Researcher: The target is a bacterial DNA (cytosine-5-)-methyltransferase, possibly just one domain of it. The site spans helices, a strand and a loop, and is rich in basic side chains.

The target sequence is: MRDRARTLRATATPFEQSFWQAIRAHRFAGFKFRRQQVIGPYIADFTCLHARLIVELDGGQHTEAHAYDARRDAWLQAEGYRVFRVWNHEWVQQREAVLERLWALLHERVEGKG

The starting minibinder, of 73 residues, is: NRIEDFLEEYFDDEEEAVLEELFRYVDLYLRNGGNAFYRDLILRRVRAYLEANGYYQDAEFALRELRRIFAAQ

Predicted structure:
């Protein structure tokens, strides 16, 4: 699994690479993220273990793939993770708004949970 | 072991050098019957890395989790 996660990180999409560079440039506002994190039977695009927060970039139509995504999200939520899903076009067109939402969610998770 | 499991989960492949260094300290810790010197070395090294790299929100989290794991040994 760890070797497969490393392989997936090497083939990240341009959107995933761009997002990673942006959150690395901010030093995650002091939060540490990992790419392509193995969590149980799943691999998450970006994970902050401290906040138990997963960020997923998606370029497809979510509504048609709901059964798979719903099962995955339910499993991750049962394990205490919050999934923050971002459309690729949102990331491209509204980057600062996406980062502001991420910042607020990170602080909500660590201040309200512990 | 649970110490290495946490470290592998917490550090990524871009941090392989510090992870390998920490694994060596964990090996020494385990070979020496859970010696407090090596436990404290691991904690100090993790803190130093996180602080030097600007992960100040995470430093107390990582240390708290490691201390809980060490206490369960």

Modeller: All structures and binding outcomes here are computed, with no experiment behind them.

Researcher: What does E9P do in the binder's first helix?

Modeller: It is predicted to weaken binding. E9 rests against target L49 and makes a backbone hydrogen bond to target R34, whereas the variant has no reliable pose. Proline lacks an amide hydrogen and may distort this helix.

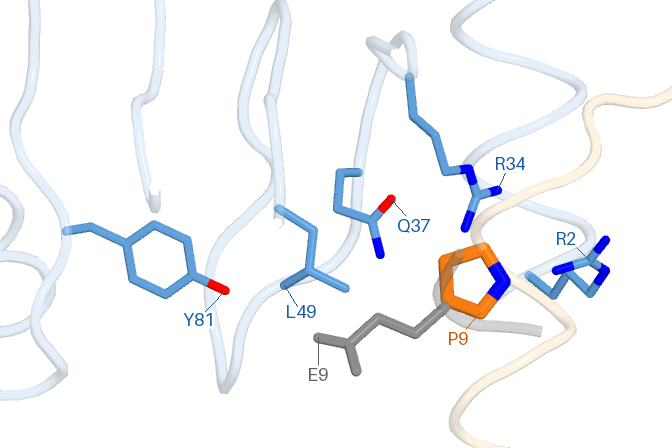
E9P overlaid on the earlier pose near target R34, Q37 and L49, with the old side chain gray, the new orange and target residues blue. In every panel, a dashed line is a polar contact in that particular model; the text follows the consensus of the predictions, so the two can differ.

Researcher: And D13I with F61T, again from the starting design?

Modeller: Predicted binding is reduced, and placement becomes uncertain. Binder loop residue D13 forms a salt bridge with target R9, while F61 in helix 4 covers target L49 and H50. Losing either the charge or the aromatic surface could be responsible.

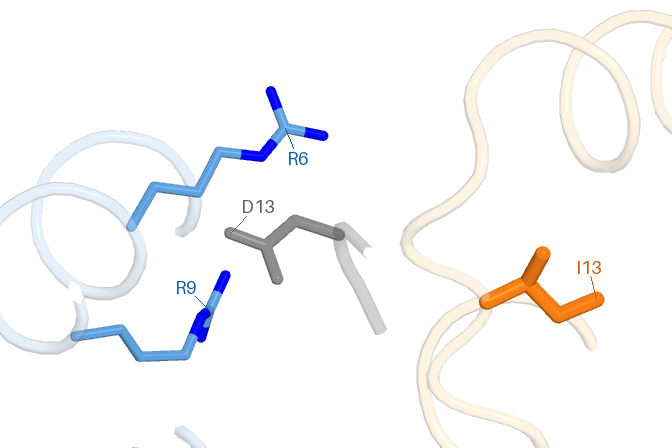
D13I overlaid on the earlier pose beside target R6 and R9.

Researcher: What about E15D, Y56F and D58E?

Modeller: They are expected to reduce affinity, and give no dependable pose. Binder E15 pairs with the charge of target K32, D58 bonds to that lysine's backbone, and Y56 only grazes target G30. Both acids keep their charge, so their reach may matter.

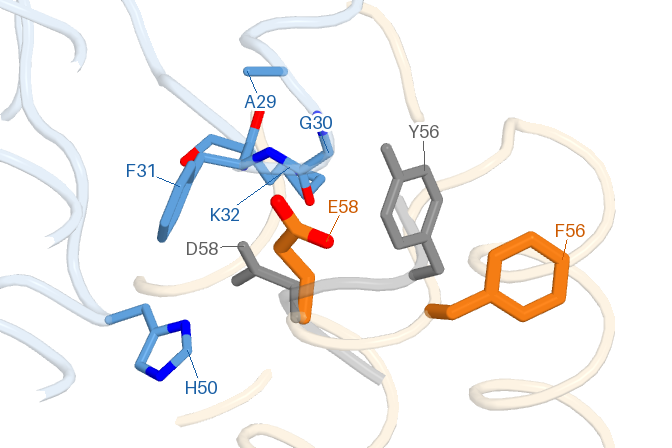
D58E and Y56F overlaid on the earlier pose near target G30, K32 and H50.

Researcher: How does E9I with D12E fare?

Modeller: The modelled interaction gets weaker, with no trustworthy pose. Both original residues touch target R34. Branched isoleucine may suit the helix poorly, or the longer acid may misfit the loop. The starting design remains the current lead.

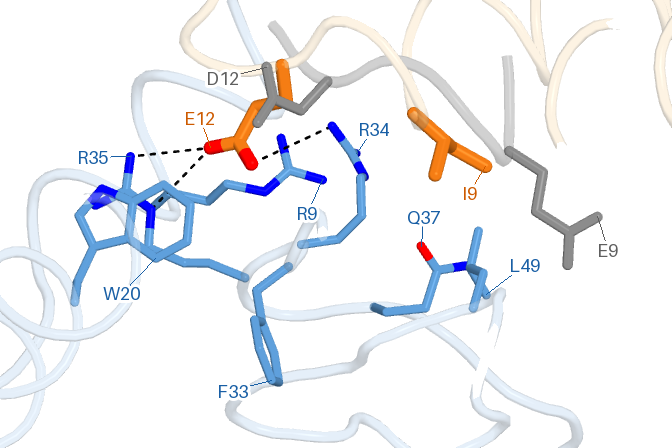
D12E and E9I near target R34, R35 and L49.

Researcher: What comes of E14D with F61W?

Modeller: Predicted binding is improved, making this the current lead. The shorter loop acid keeps its salt bridges to target R24 and R35, and tryptophan offers target L49 and H50 a broader ring. Binder D12 gains a salt bridge and a hydrogen bond to target R35, and D13 a salt bridge to target R34. Neither mutation can be credited alone.

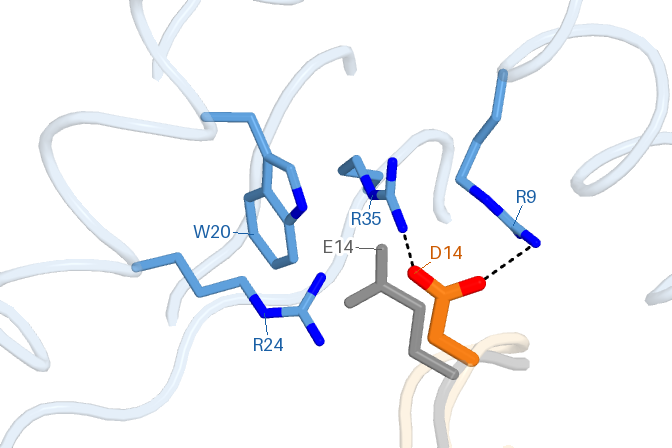
E14D among target R9, W20, R24 and R35.

Researcher: On that design, what does E9S do?

Modeller: It is predicted to weaken binding greatly. E9 makes backbone hydrogen bonds to target R34 and Q37 and leans on L49, but the serine variant cannot be placed reliably. Serine's low helix propensity may unsettle that backbone.

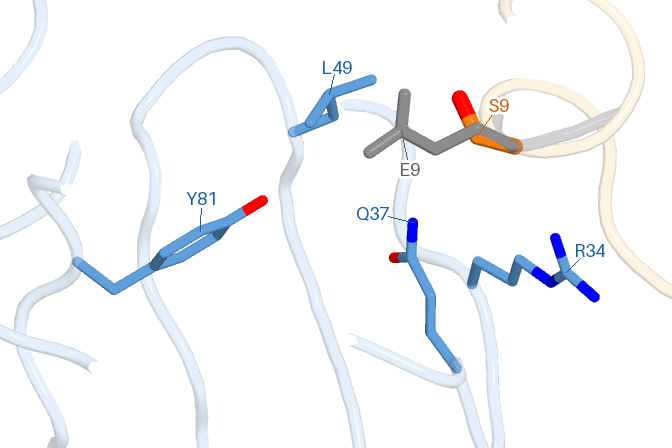
E9S overlaid on the earlier pose near target R34, Q37 and L49.

Researcher: And D14N?

Modeller: It is expected to reduce affinity. The salt bridges to target R24 and R35 give way to a glancing contact with R35, and binder D12 and D13 lose their newly gained bonds. Asparagine is similar in size but neutral, which suggests that charge anchors this loop.

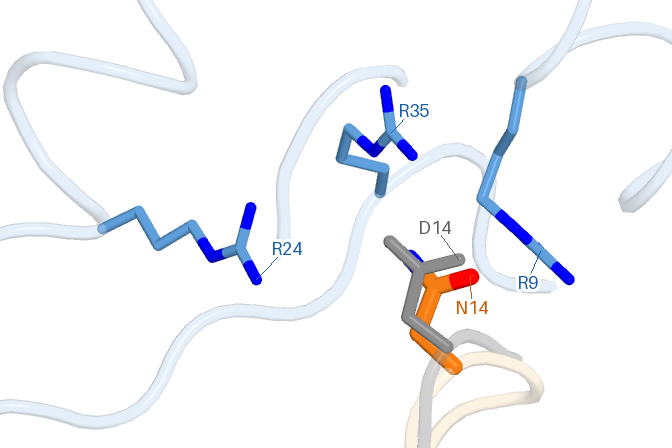
D14N beside target R9, R24 and R35.

Researcher: What happens with D12I and D13E?

Modeller: The modelled interaction gets much weaker, and no credible pose emerges. In the current lead, D12 contacts target R2, W20, R34 and R35, while D13 forms salt bridges with target R2, R9 and R34. Isoleucine cannot replace the salt bridge to R35, though this round doesn't separate the two mutations.

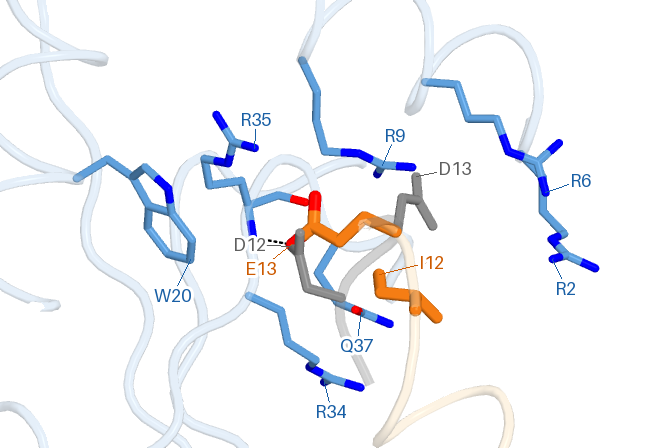
D13E and D12I among target R2, R9, R34 and R35.

Researcher: What about E9A?

Modeller: It is predicted to strengthen binding and is carried forward. Alanine only brushes target R34, Q37 and L49, where glutamate makes firmer contacts, so contacts don't explain the gain. Alanine favors helices more than glutamate, proline, serine or isoleucine, so it may steady the backbone.

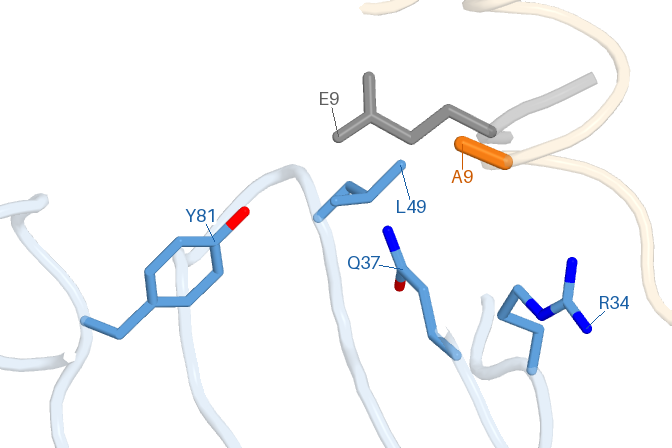
E9A near target R34, Q37 and L49.

Researcher: How do L50Y and W61I fare?

Modeller: Predicted binding is sharply reduced, leaving the pose unresolved. Binder L50, in helix 3, lies against target K32, and W61 against target L49 and H50. Tyrosine may crowd the lysine, or isoleucine may cover too little of the tryptophan's patch.

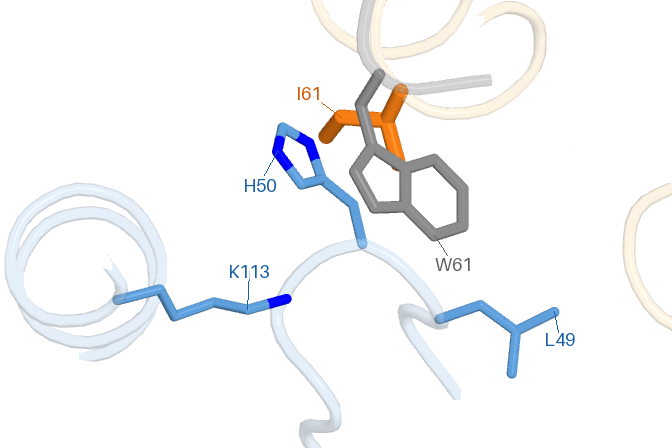
W61I overlaid on the earlier pose near target L49, H50 and K113.

Researcher: And E16A with L50H?

Modeller: The pair is predicted to be harmful. Position 16, in helix 2, has no lasting contact either way, while histidine loses leucine's contact with target K32. Binder Y49 meets that lysine as F11 leaves it, and A9 gains backbone bonds. However, binder D12 loses its packing against target W20 and its salt bridge to R35, which may outweigh those gains.

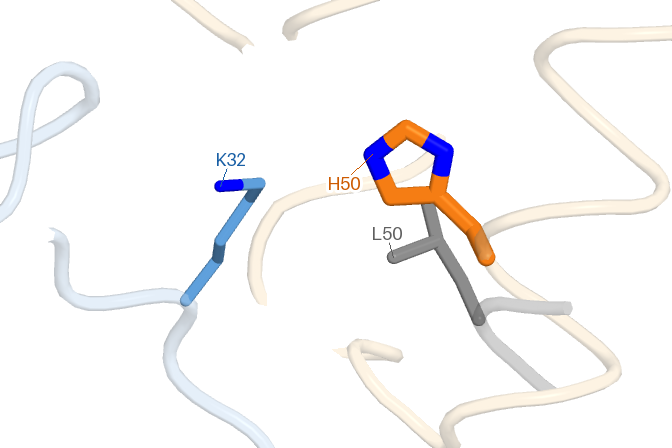
L50H beside target K32.

Researcher: What do A52E and Q57M do?

Modeller: They are expected to enhance affinity, and both are kept. Methionine, in helix 4, preserves glutamine's contacts with target G30, F31 and H50 and also reaches H107, plausibly because a flexible nonpolar chain fits against those rings. Binder D13 gains a salt bridge to target R2. Position 52, in helix 3, makes no stable contact before or after, though its new charge might suit this basic site.

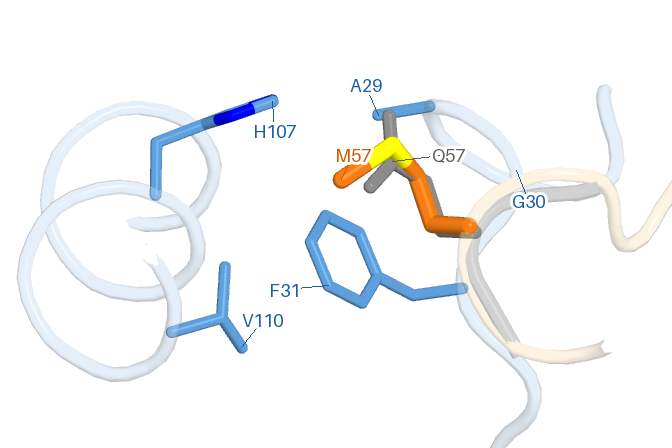
Q57M near target G30, F31 and H107.

Researcher: What about N53L, G54Y and W61I?

Modeller: They are predicted to weaken binding greatly, with no convincing placement. Binder N53 hydrogen-bonds to target R27, which leucine's side chain cannot do, and G54 may allow a turn that tyrosine resists. The ring against target L49 and H50 also goes, so the cause stays open.

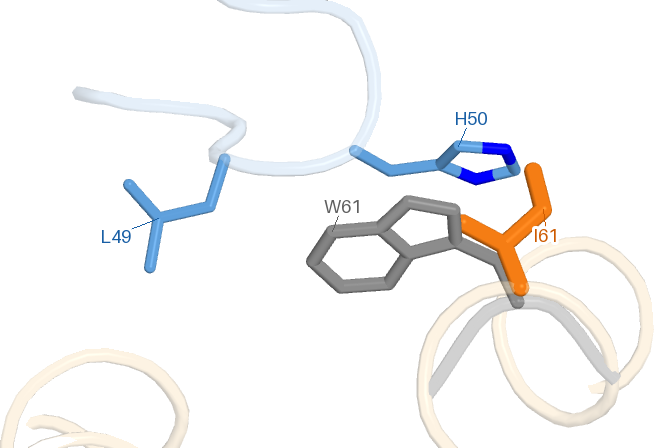
W61I overlaid on the earlier pose beside target L49 and H50.

Researcher: How does the round with E8L, D13E and L50I go?

Modeller: The modelled interaction gets stronger, and this becomes the current lead. In helix 1, L8 keeps the backbone bond to target R34 but lets go of R2. E13 retains only the R34 salt bridge, and I50 leaves target K32.

Elsewhere, binder A9 bonds to target Q37, binder Y49 settles against target K32, and binder D58 bonds to target H50, while binder Y10, F11 and D12 lose contacts. This reshuffling doesn't clearly explain the gain. It does hint that D12I is the problem in the earlier pairing with D13E, although the background differs.

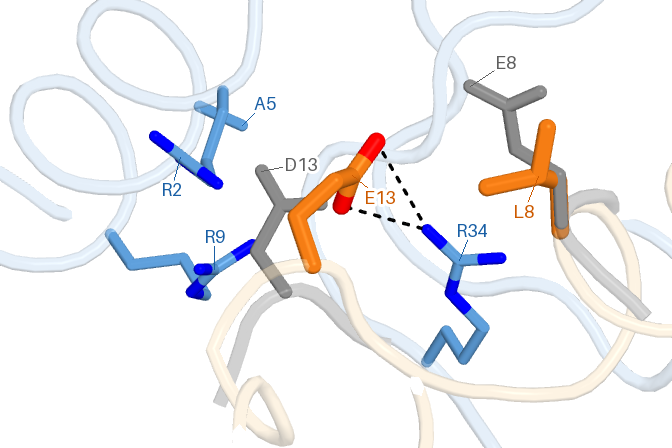
D13E and E8L near target R2, R9 and R34, with the old binder overlaid on the new pose.

Researcher: And D12M, Y56H and M57E?

Modeller: Predicted binding is greatly reduced. M12 touches target A5 and engages R34 more than aspartate does, but H56 loses tyrosine's contacts with target A29, and E57 loses methionine's with target H107. Binder L8 and A9 also lose backbone bonds. A poorer fit along the target loop may contribute.

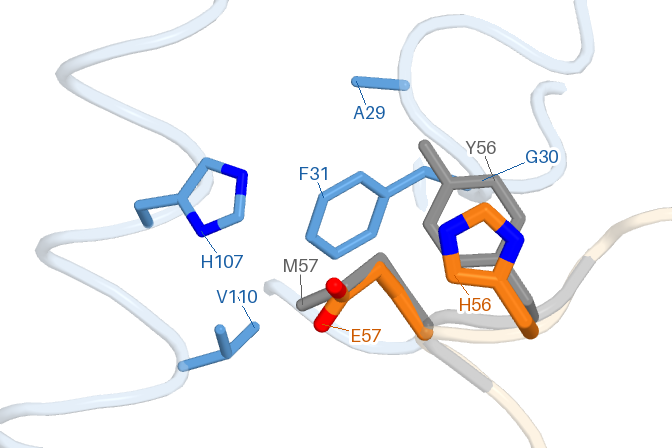
M57E and Y56H near target A29, G30, F31 and H107.

Researcher: What comes of E16A with W61F?

Modeller: The modelled interaction gets much weaker. E16 now has a salt bridge to target R2, which alanine removes. Phenylalanine still meets target L49 and H50, with a smaller ring. Despite some gains elsewhere, binder E13 loses its bridge to target R34, and binder Y49 and D58 lose contacts with target K32. Either mutation could contribute.

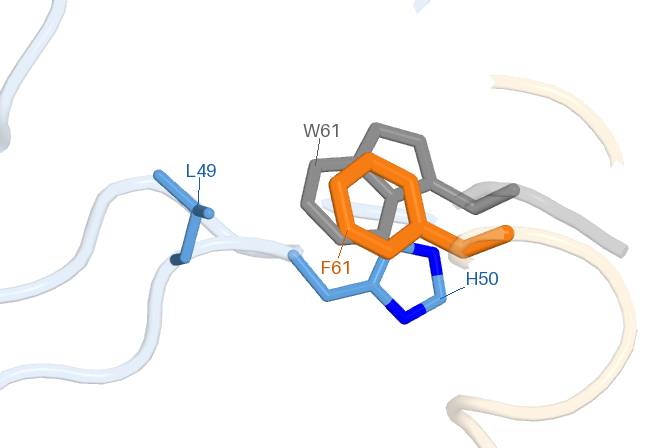
W61F beside target L49 and H50.

Researcher: Which design is best overall?

Modeller: The one carrying E8L, E9A, D13E, E14D, L50I, A52E, Q57M and F61W. Its predicted binding is greatly improved over the start, and its interface is modelled with confidence.

Its sequence is: NRIEDFLLAYFDEDEEAVLEELFRYVDLYLRNGGNAFYRDLILRRVRAYIEENGYYMDAEWALRELRRIFAAQ

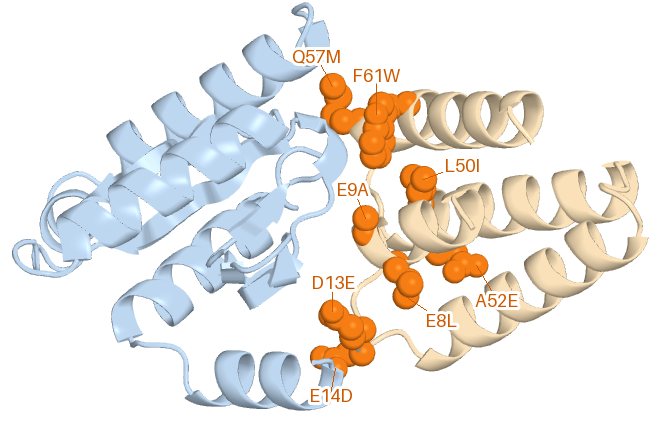
The final complex, with the target pale blue, the binder pale orange and side chains that differ from the start as orange spheres.

Researcher: So what does this target want from a binder?

Modeller: The predictions favor an acidic stretch facing its basic residues. In the final design, binder E13, D14, E15 and E16 pair with target R34, R9, K32 and R2 respectively. Helix 1 supplies backbone bonds to target R34 and Q37, with alanine the best residue tried at position 9.

They also favor aromatic and nonpolar side chains alongside: binder Y49, Y55 and Y56 along the target loop from A29 to K32, M57 reaching target H107, and W61 over target L49 and H50. Binder D58 adds hydrogen bonds to target K32 and H50.

The clearest things to avoid are proline or serine at 9 and neutral asparagine at 14. Replacing D12 or shrinking the side chain at 61 also accompanies weaker predicted binding, but that evidence comes only from combined mutations.